Interviewer: What surface does this nanobody cover on its target, an antibiotic biosynthesis monooxygenase from Bacillaceae?

Target sequence: MITINAIIKAKQGQEQALFEEMKKAVEPSQSEEGCMEYTLHRSLDDEGTFVFYETWKDETALKAHIESDHYQAYRKATADLTDSRTVHKLQKV

Starting nanobody: DVQLQASGGGSVQAGGSLRLSCVASQNVSSFLIIGWYRQVPGSQRERVALIFRDDIDYAGSVEGRFTISRDNAKNSIYLQMNNLKPEDSAVYYCRAEGFNIYWGQGTQVTVSS

Co-folded model of the target and the binder:
Amino acid sequence: MITINAIIKAKQGQEQALFEEMKKAVEPSQSEEGCMEYTLHRSLDDEGTFVFYETWKDETALKAHIESDHYQAYRKATADLTDSRTVHKLQKV
Amino acid sequence: DVQLQASGGGSVQAGGSLRLSCVASQNVSSFLIIGWYRQVPGSQRERVALIFRDDIDYAGSVEGRFTISRDNAKNSIYLQMNNLKPEDSAVYYCRAEGFNIYWGQGTQVTVSS
């Protein structure tokens, strides 16, 4: 079981646009067989910071997600909206 | 832990050419998105050219004049800049994206009329 924390900061002025594109990835990702959780969070302290909190069955499920059309569409659509991405790949202890 | 080293900037007269290079500390084929951005003082970094898998996307202001490419054997990303104009003057940054976003330190391009 693999936990992903993807912390994504919008370019100044692109906060709503980034949020809308990230939202499009939620439902398709939740429908993947190996997806155990996929939720979008907005920072309470920083309007332009968003987090995907994800749980995947195993590495194969995570790889299938990364290779999916909806993941790649979201990455392409957000490339010019995003100032930074910090992704933590975690194991529950 | 990924490092990008940009080079190739300089001064050139309008109509001239420059080639920017960016050497990555890891295999450039491992990134989902690679490209070049530029920044003038007081503005945010703006897209110049990106490679997303087999798709290449140029800013309208540079299309037809600039060509982005990569050489996986040399872990390098290039920007060939032809027919340079004074408005192309900026600090140029290479950018790579996998899970994270990585930036080079930038290289100055100055185009005089």

Designer: It covers a helical stretch bearing the target's Gln72, Arg75, Lys76 and Asp80, the strand through Arg85 and Val87, and a loop at Lys11 and Gln12. The binder's CDR2 faces the helix, CDR3 reaches both helix and strand, and framework residues meet the loop and Asp80. Numbering is sequential along each chain, with no antibody scheme. Every structure, and every gain, loss or tie we discuss, is computed rather than measured.

Interviewer: Taking the starting design as the current lead, what does F52P do?

Designer: The mutant ranks lower. In CDR2, Phe52 lies against the target's Gln72, Arg75 and Lys76, whereas proline reaches only Lys76. The binder's Leu32 picks up the target's Tyr71, but that apparently cannot replace a broad ring covering those long side chains.

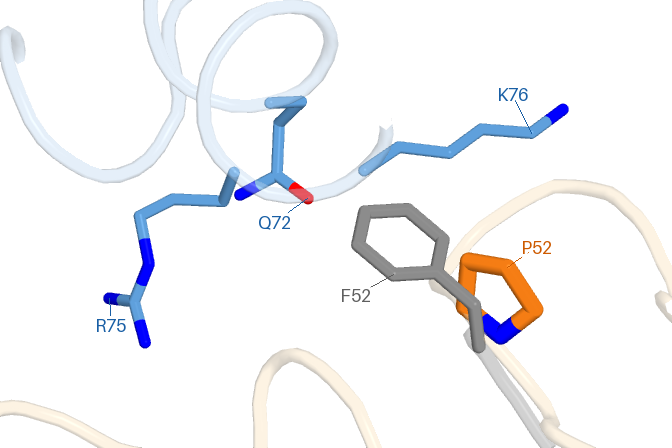
F52P beside the target's Gln72, Arg75 and Lys76, with the old side chain gray, the new one orange and target residues blue. Here and below, any dashes link polar atoms that lie close in one sampled model; the description keeps to bonds found in a majority of the models.

Interviewer: And aspartate there, F52D?

Designer: It is predicted to be severely damaging. No reliable bound arrangement emerges, so there are no new contacts to interpret. A negative charge might seem suited to the target's Arg75 and Lys76, but losing the ring's nonpolar surface probably matters more.

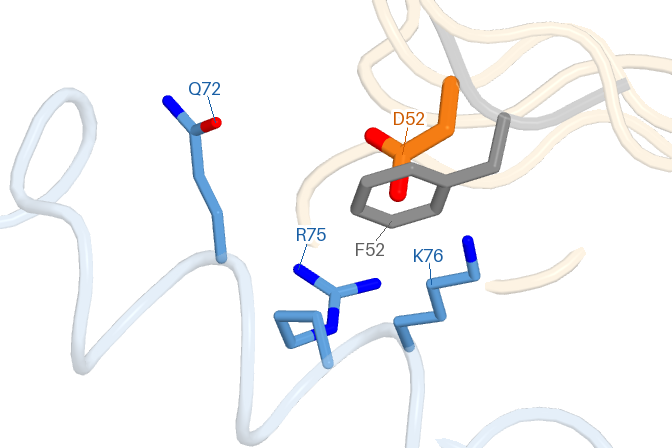
F52D with the target's Gln72, Arg75 and Lys76.

Interviewer: What about F99L, in CDR3?

Designer: The modelled interface improves, and this becomes the current lead. Like phenylalanine, leucine nestles against the target's Ile66 and Val87 and keeps a backbone hydrogen bond to Arg85. The partners are unchanged, so I can only infer that a smaller, aliphatic side chain fits this hydrophobic patch more comfortably.

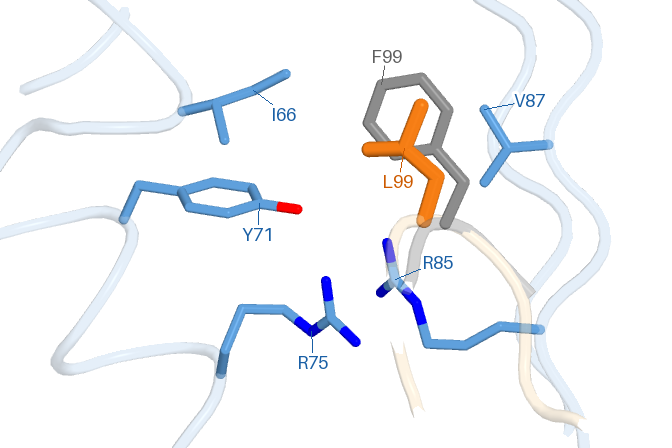
F99L among the target's Ile66, Tyr71, Arg75, Arg85 and Val87.

Interviewer: How does D57E fare in CDR2?

Designer: It comes out behind in the prediction. Asp57 has no persistent partner, while the longer glutamate forms a salt bridge with the target's Lys76. The binder's Tyr37 also gains a hydrogen bond to the target's Asp80, but Phe52 loses touch with the target's Arg75. That loss may offset the polar gains.

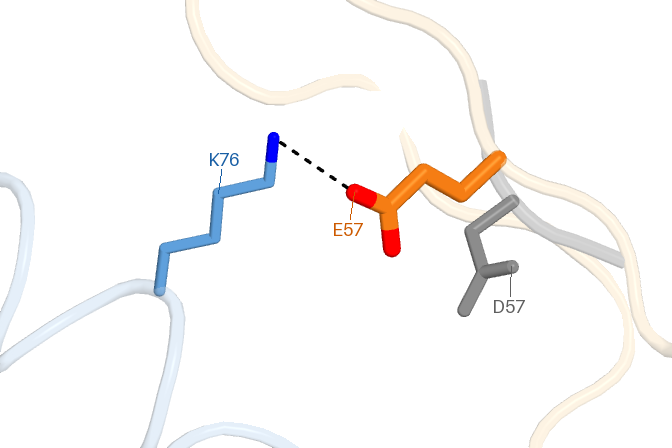
D57E and the target's Lys76.

Interviewer: Suppose D57E is combined with I101L in CDR3?

Designer: The pair ranks higher, and both substitutions enter the current lead. Glu57 again pairs with the target's Lys76. Leu101 gives up isoleucine's contact with the target's Thr82 but still rests on Ser84 and Arg85, bonding backbone to backbone with the latter. In the framework, Tyr37 gains a hydrogen bond to the target's Asp80, Trp103 gains one to the backbone of Asp83, and Gln44 meets Lys11. Since D57E alone falls behind, leucine seems to make the difference, though we have no result for it without Glu57.

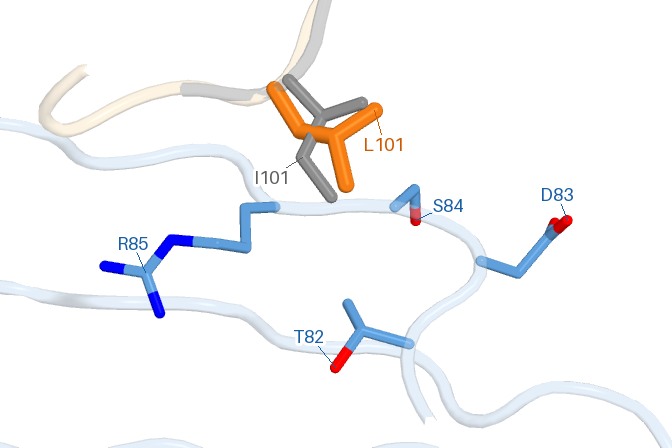
I101L beside the target's Thr82, Asp83, Ser84 and Arg85.

Interviewer: In CDR1, what happens with I33H?

Designer: The modelled interface deteriorates. Ile33 only grazes the target's Arg75 and Ala79, and histidine presses more fully against Arg75. However, the binder's Gln44 and Phe52 lose their packing with the target's Gln12 and Gln72, respectively, and its Arg95 loses a hydrogen bond to the target's Thr82 backbone. The polar ring may unsettle how the binder sits.

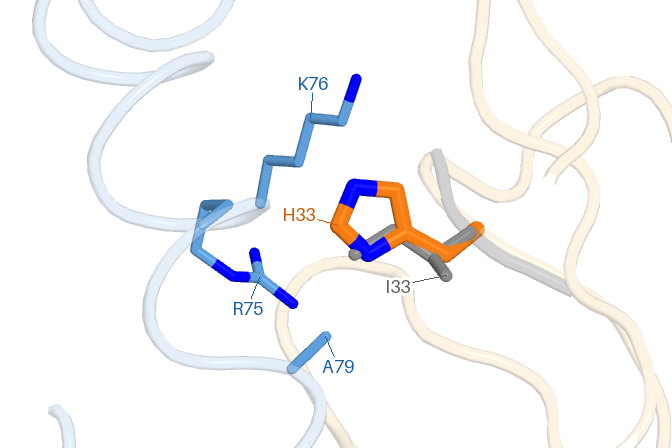
I33H near the target's Arg75, Lys76 and Ala79.

Interviewer: And G98D, back in CDR3?

Designer: That is predicted to be advantageous, and it joins the current lead. Aspartate keeps glycine's backbone hydrogen bond to the target's Arg75 and adds no contact, while the binder's Arg53 loses its hydrogen bond to the target's Gln72. The contacts don't explain the gain. Replacing glycine might steady the loop, or the charge might suit the basic surroundings.

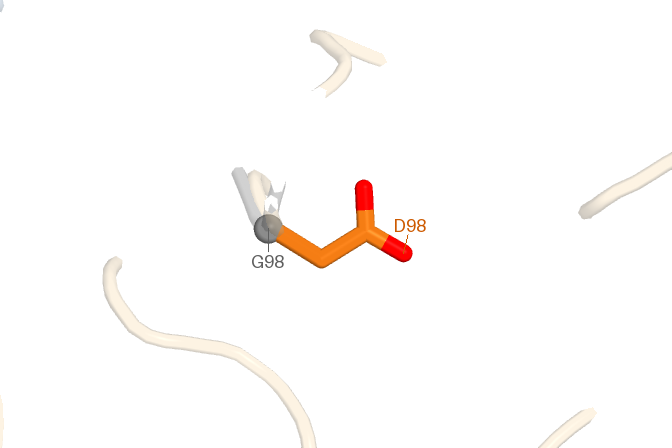
G98D, with no target residue close enough to be drawn.

Interviewer: What does D54G do in CDR2?

Designer: It is predicted to be tolerated, with essentially no change, so the current lead stands. Neither aspartate nor glycine makes lasting contact with the target, which suggests this side chain contributes little.

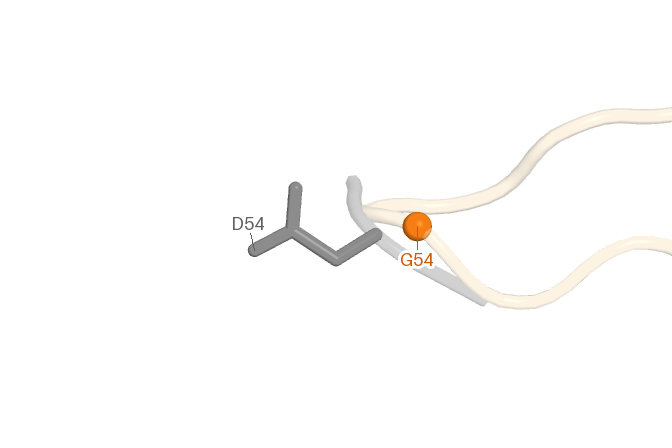
D54G, with no target residue within drawing range.

Interviewer: And D54G together with D55V?

Designer: This mutant also ranks about level and isn't kept. Position 54 stays out of contact, and valine forfeits Asp55's salt bridge with the target's Lys76. The binder's Leu50 now leans on that lysine, while Phe52 loses the target's Arg75. The bridge looks dispensable, perhaps because the binder's Glu57 also pairs with Lys76.

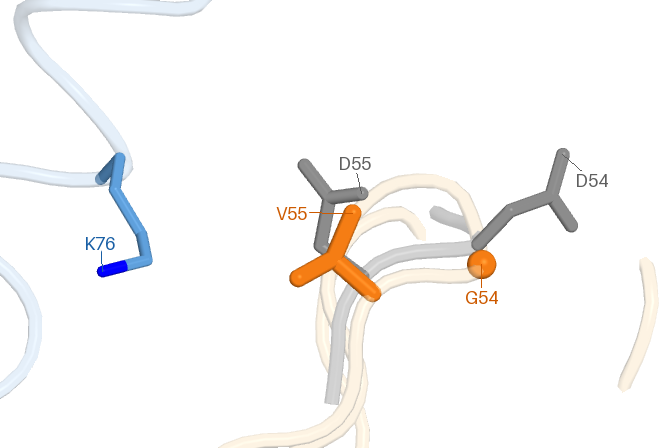
D55V and D54G, shown with the target's Lys76.

Interviewer: How does glutamate do at position 52, F52E?

Designer: It ranks far lower. Of the ring's partners on the target, glutamate retains only Lys76, and without a salt bridge. The binder's Leu32 shifts from the target's Arg75 to Ile66, its Ile33 settles against Arg75, and its Glu46 loses a salt bridge with the target's Lys11. As with aspartate, charge seems a poor exchange for nonpolar coverage.

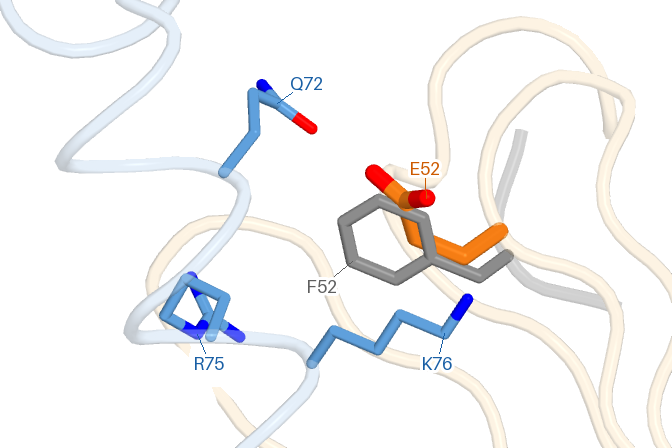
F52E with the target's Gln72, Arg75 and Lys76.

Interviewer: What about I34T in CDR1 with I56P in CDR2?

Designer: The prediction is roughly a tie, and neither is carried forward. These positions don't engage the target before or after. The binder's Gln44 loses contact with the target's Lys11, and Asp55 loses its bridge to the target's Lys76, both at little apparent cost.

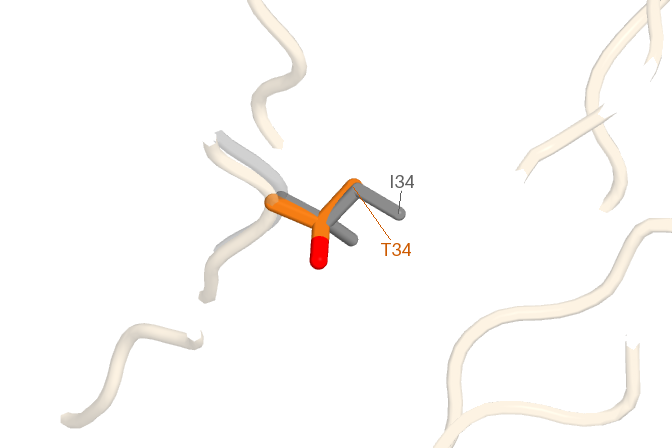
I34T, with no target residue near enough to show.

Interviewer: Does L50Y in CDR2 change anything?

Designer: The ranking hardly moves, so leucine stays. It skims the target's Ala79 and Asp80, and tyrosine merely extends that light contact to Lys76. There seems to be room for a ring, but little for it to grip.

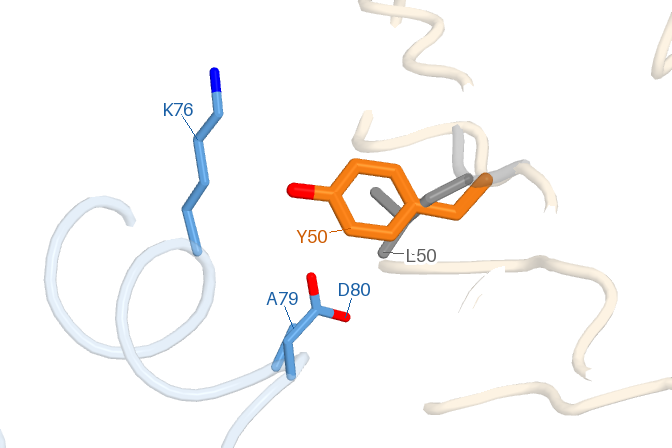
L50Y near the target's Lys76, Ala79 and Asp80.

Interviewer: What is the outcome for F52L?

Designer: It comes out behind in the prediction. Leucine preserves contact with the target's Arg75 and Lys76 but misses Gln72, while the binder's Ile33 moves against Arg75. With proline and leucine both trailing, and the acids trailing badly, this position appears to need breadth as well as hydrophobicity.

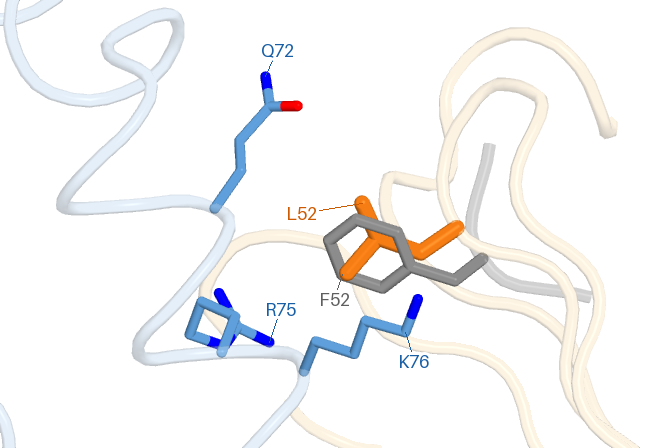
F52L beside the target's Gln72, Arg75 and Lys76.

Interviewer: And E97T, in CDR3?

Designer: The modelled interface deteriorates sharply. Glu97's salt bridge with the target's Arg75 becomes a hydrogen bond from the shorter, neutral threonine. The binder's Arg53 regains its bond to the target's Gln72, without rescuing the mutant. I infer that Arg75 needs a charged partner here.

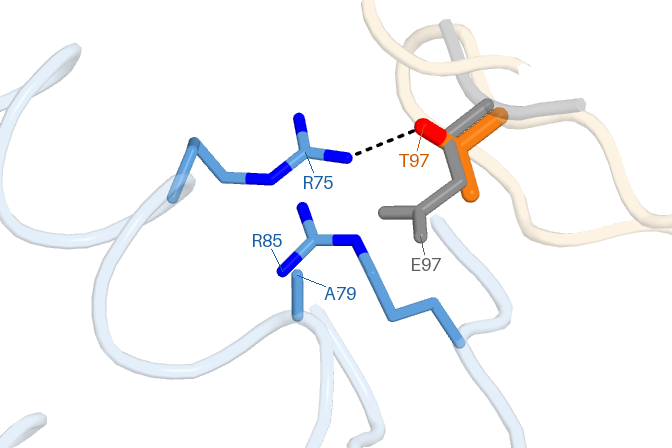
E97T with the target's Arg75, Ala79 and Arg85.

Interviewer: Further along that loop, what does N100P do?

Designer: It is predicted to be very damaging. Asn100 hydrogen-bonds to the backbone of the target's Val87, whereas proline only brushes Arg85 and Val87. The binder's Phe52 also loses the target's Arg75, though Arg53 recovers its bond to the target's Gln72. Proline cannot donate a hydrogen bond and restricts the backbone, and either could disturb the fit along the strand.

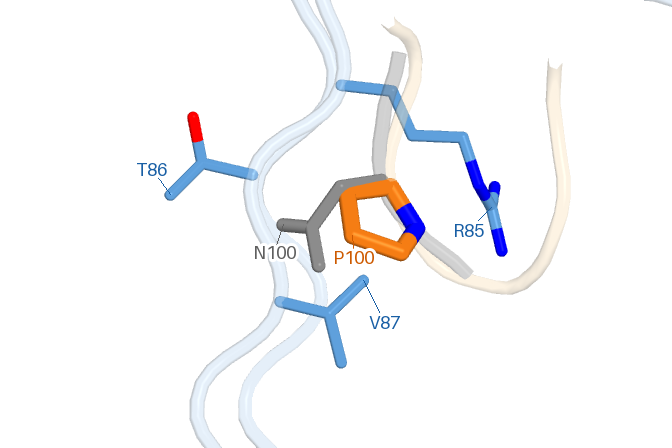
N100P alongside the target's Arg85, Thr86 and Val87.

Interviewer: How about I33Q?

Designer: That mutant falls far behind in the prediction. Glutamine touches the target's Arg75 and Ala79 as lightly as isoleucine does, so the contacts offer no explanation. Given that histidine also trails, a nonpolar residue here may help support the binder's own loops.

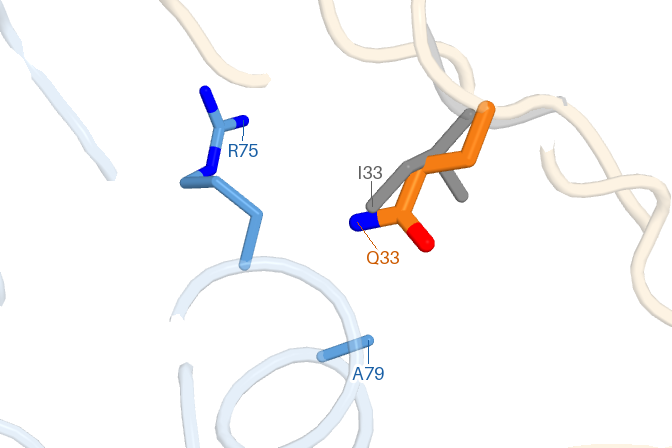
I33Q near the target's Arg75 and Ala79.

Interviewer: What if L99Y and L101V come together?

Designer: They rank much lower. Tyr99 keeps leucine's contacts with the target's Ile66, Val87 and Arg85. Val101 holds on to the target's Arg85, backbone bond included, but loses Ser84, and the binder's Glu46 loses its bridge to the target's Lys11. Tyrosine may be too bulky or polar, or valine too short, but the pair doesn't let us assign blame.

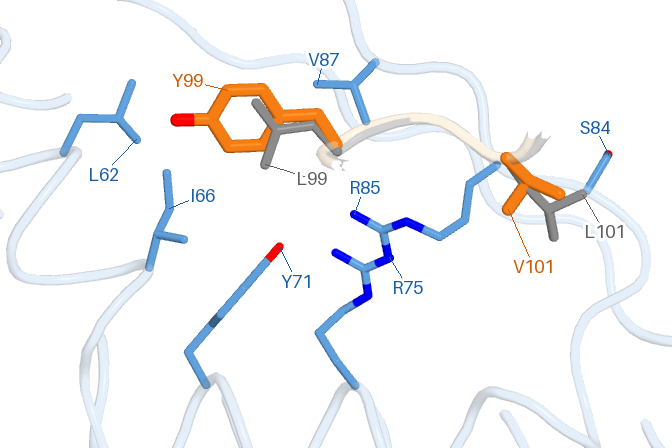
L99Y and L101V among the target's Leu62, Ile66, Tyr71, Arg75, Ser84, Arg85 and Val87.

Interviewer: And L101F by itself?

Designer: It is predicted to be tolerated, with no real gain, so Leu101 remains. The ring adds the target's Thr82 to Ser84 and Arg85 but loses the backbone pairing with Arg85. The binder's Tyr37 switches from the target's Asp80 to the Ala79 backbone, and its Arg47 trades a salt bridge with Asp80 for a backbone hydrogen bond. Its Ile33 gains the target's Arg75, while Glu46 loses the target's Lys11. These exchanges seem to cancel.

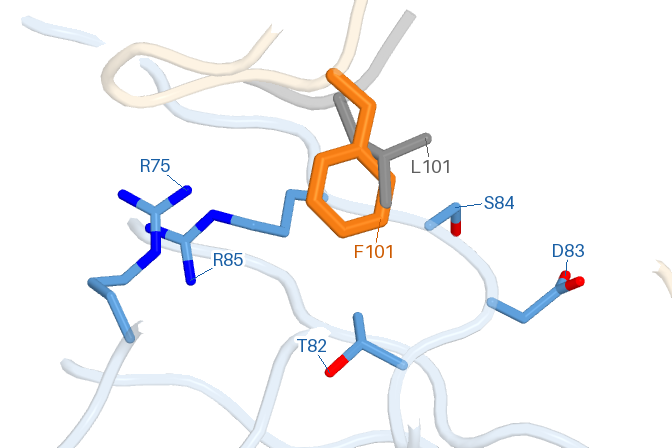
L101F with the target's Arg75, Thr82, Asp83, Ser84 and Arg85.

Interviewer: What does D55L do?

Designer: It ranks about even and isn't adopted. Leucine makes only glancing contact with the target's Lys76, where aspartate forms a salt bridge. The binder's Gln44 and Phe52 also lose their packing with the target's Lys11 and Arg75, respectively. Again, that bridge appears optional with Glu57 present.

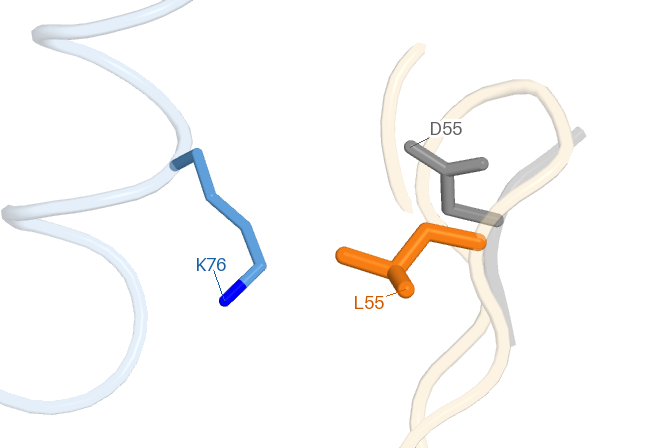
D55L and the target's Lys76.

Interviewer: Which design is best overall?

Designer: The one carrying D57E, G98D, F99L and I101L. It ranks far higher than the starting nanobody, and its interface is predicted with confidence.

Final sequence: DVQLQASGGGSVQAGGSLRLSCVASQNVSSFLIIGWYRQVPGSQRERVALIFRDDIEYAGSVEGRFTISRDNAKNSIYLQMNNLKPEDSAVYYCRAEDLNLYWGQGTQVTVSS

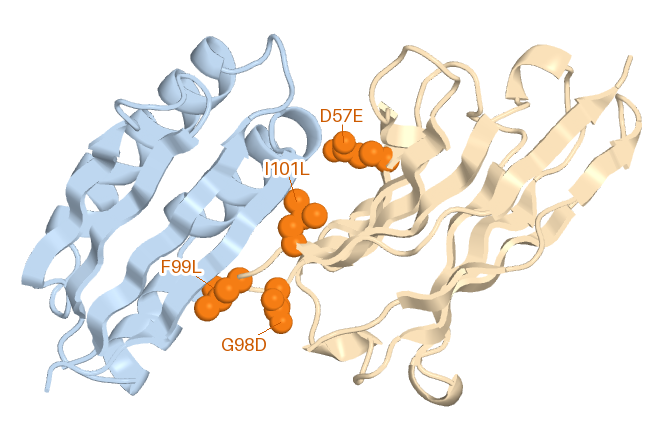
The whole final complex, with the target pale blue, the binder pale orange and side chains that differ from the start as orange spheres.

Interviewer: So what does this target want from a binder?

Designer: Along its helix, the predictions favor a broad aromatic side chain at binder position 52, covering the target's Gln72, Arg75 and Lys76, and glutamate at 97 to pair with Arg75. Along its strand, they favor leucine at 99 against the target's Ile66 and Val87, a hydrogen-bonding asparagine at 100, and leucine or phenylalanine at 101. They also prefer aspartate to glycine at 98 and isoleucine at 33, for less clear reasons.

The binder's framework supplies contacts to the target's Lys11, Gln12 and Asp80, though no substitution tests those framework residues directly. Binder positions 50, 54 and 55 look permissive, as do 34 and 56 when changed together.

The predictions argue against acids or smaller side chains at 52, polar residues at 33, losing the charge at 97, proline at 100, and tyrosine at 99 combined with valine at 101. Nor do they reward every added salt bridge: glutamate at 57 comes out ahead only in company with leucine at 101.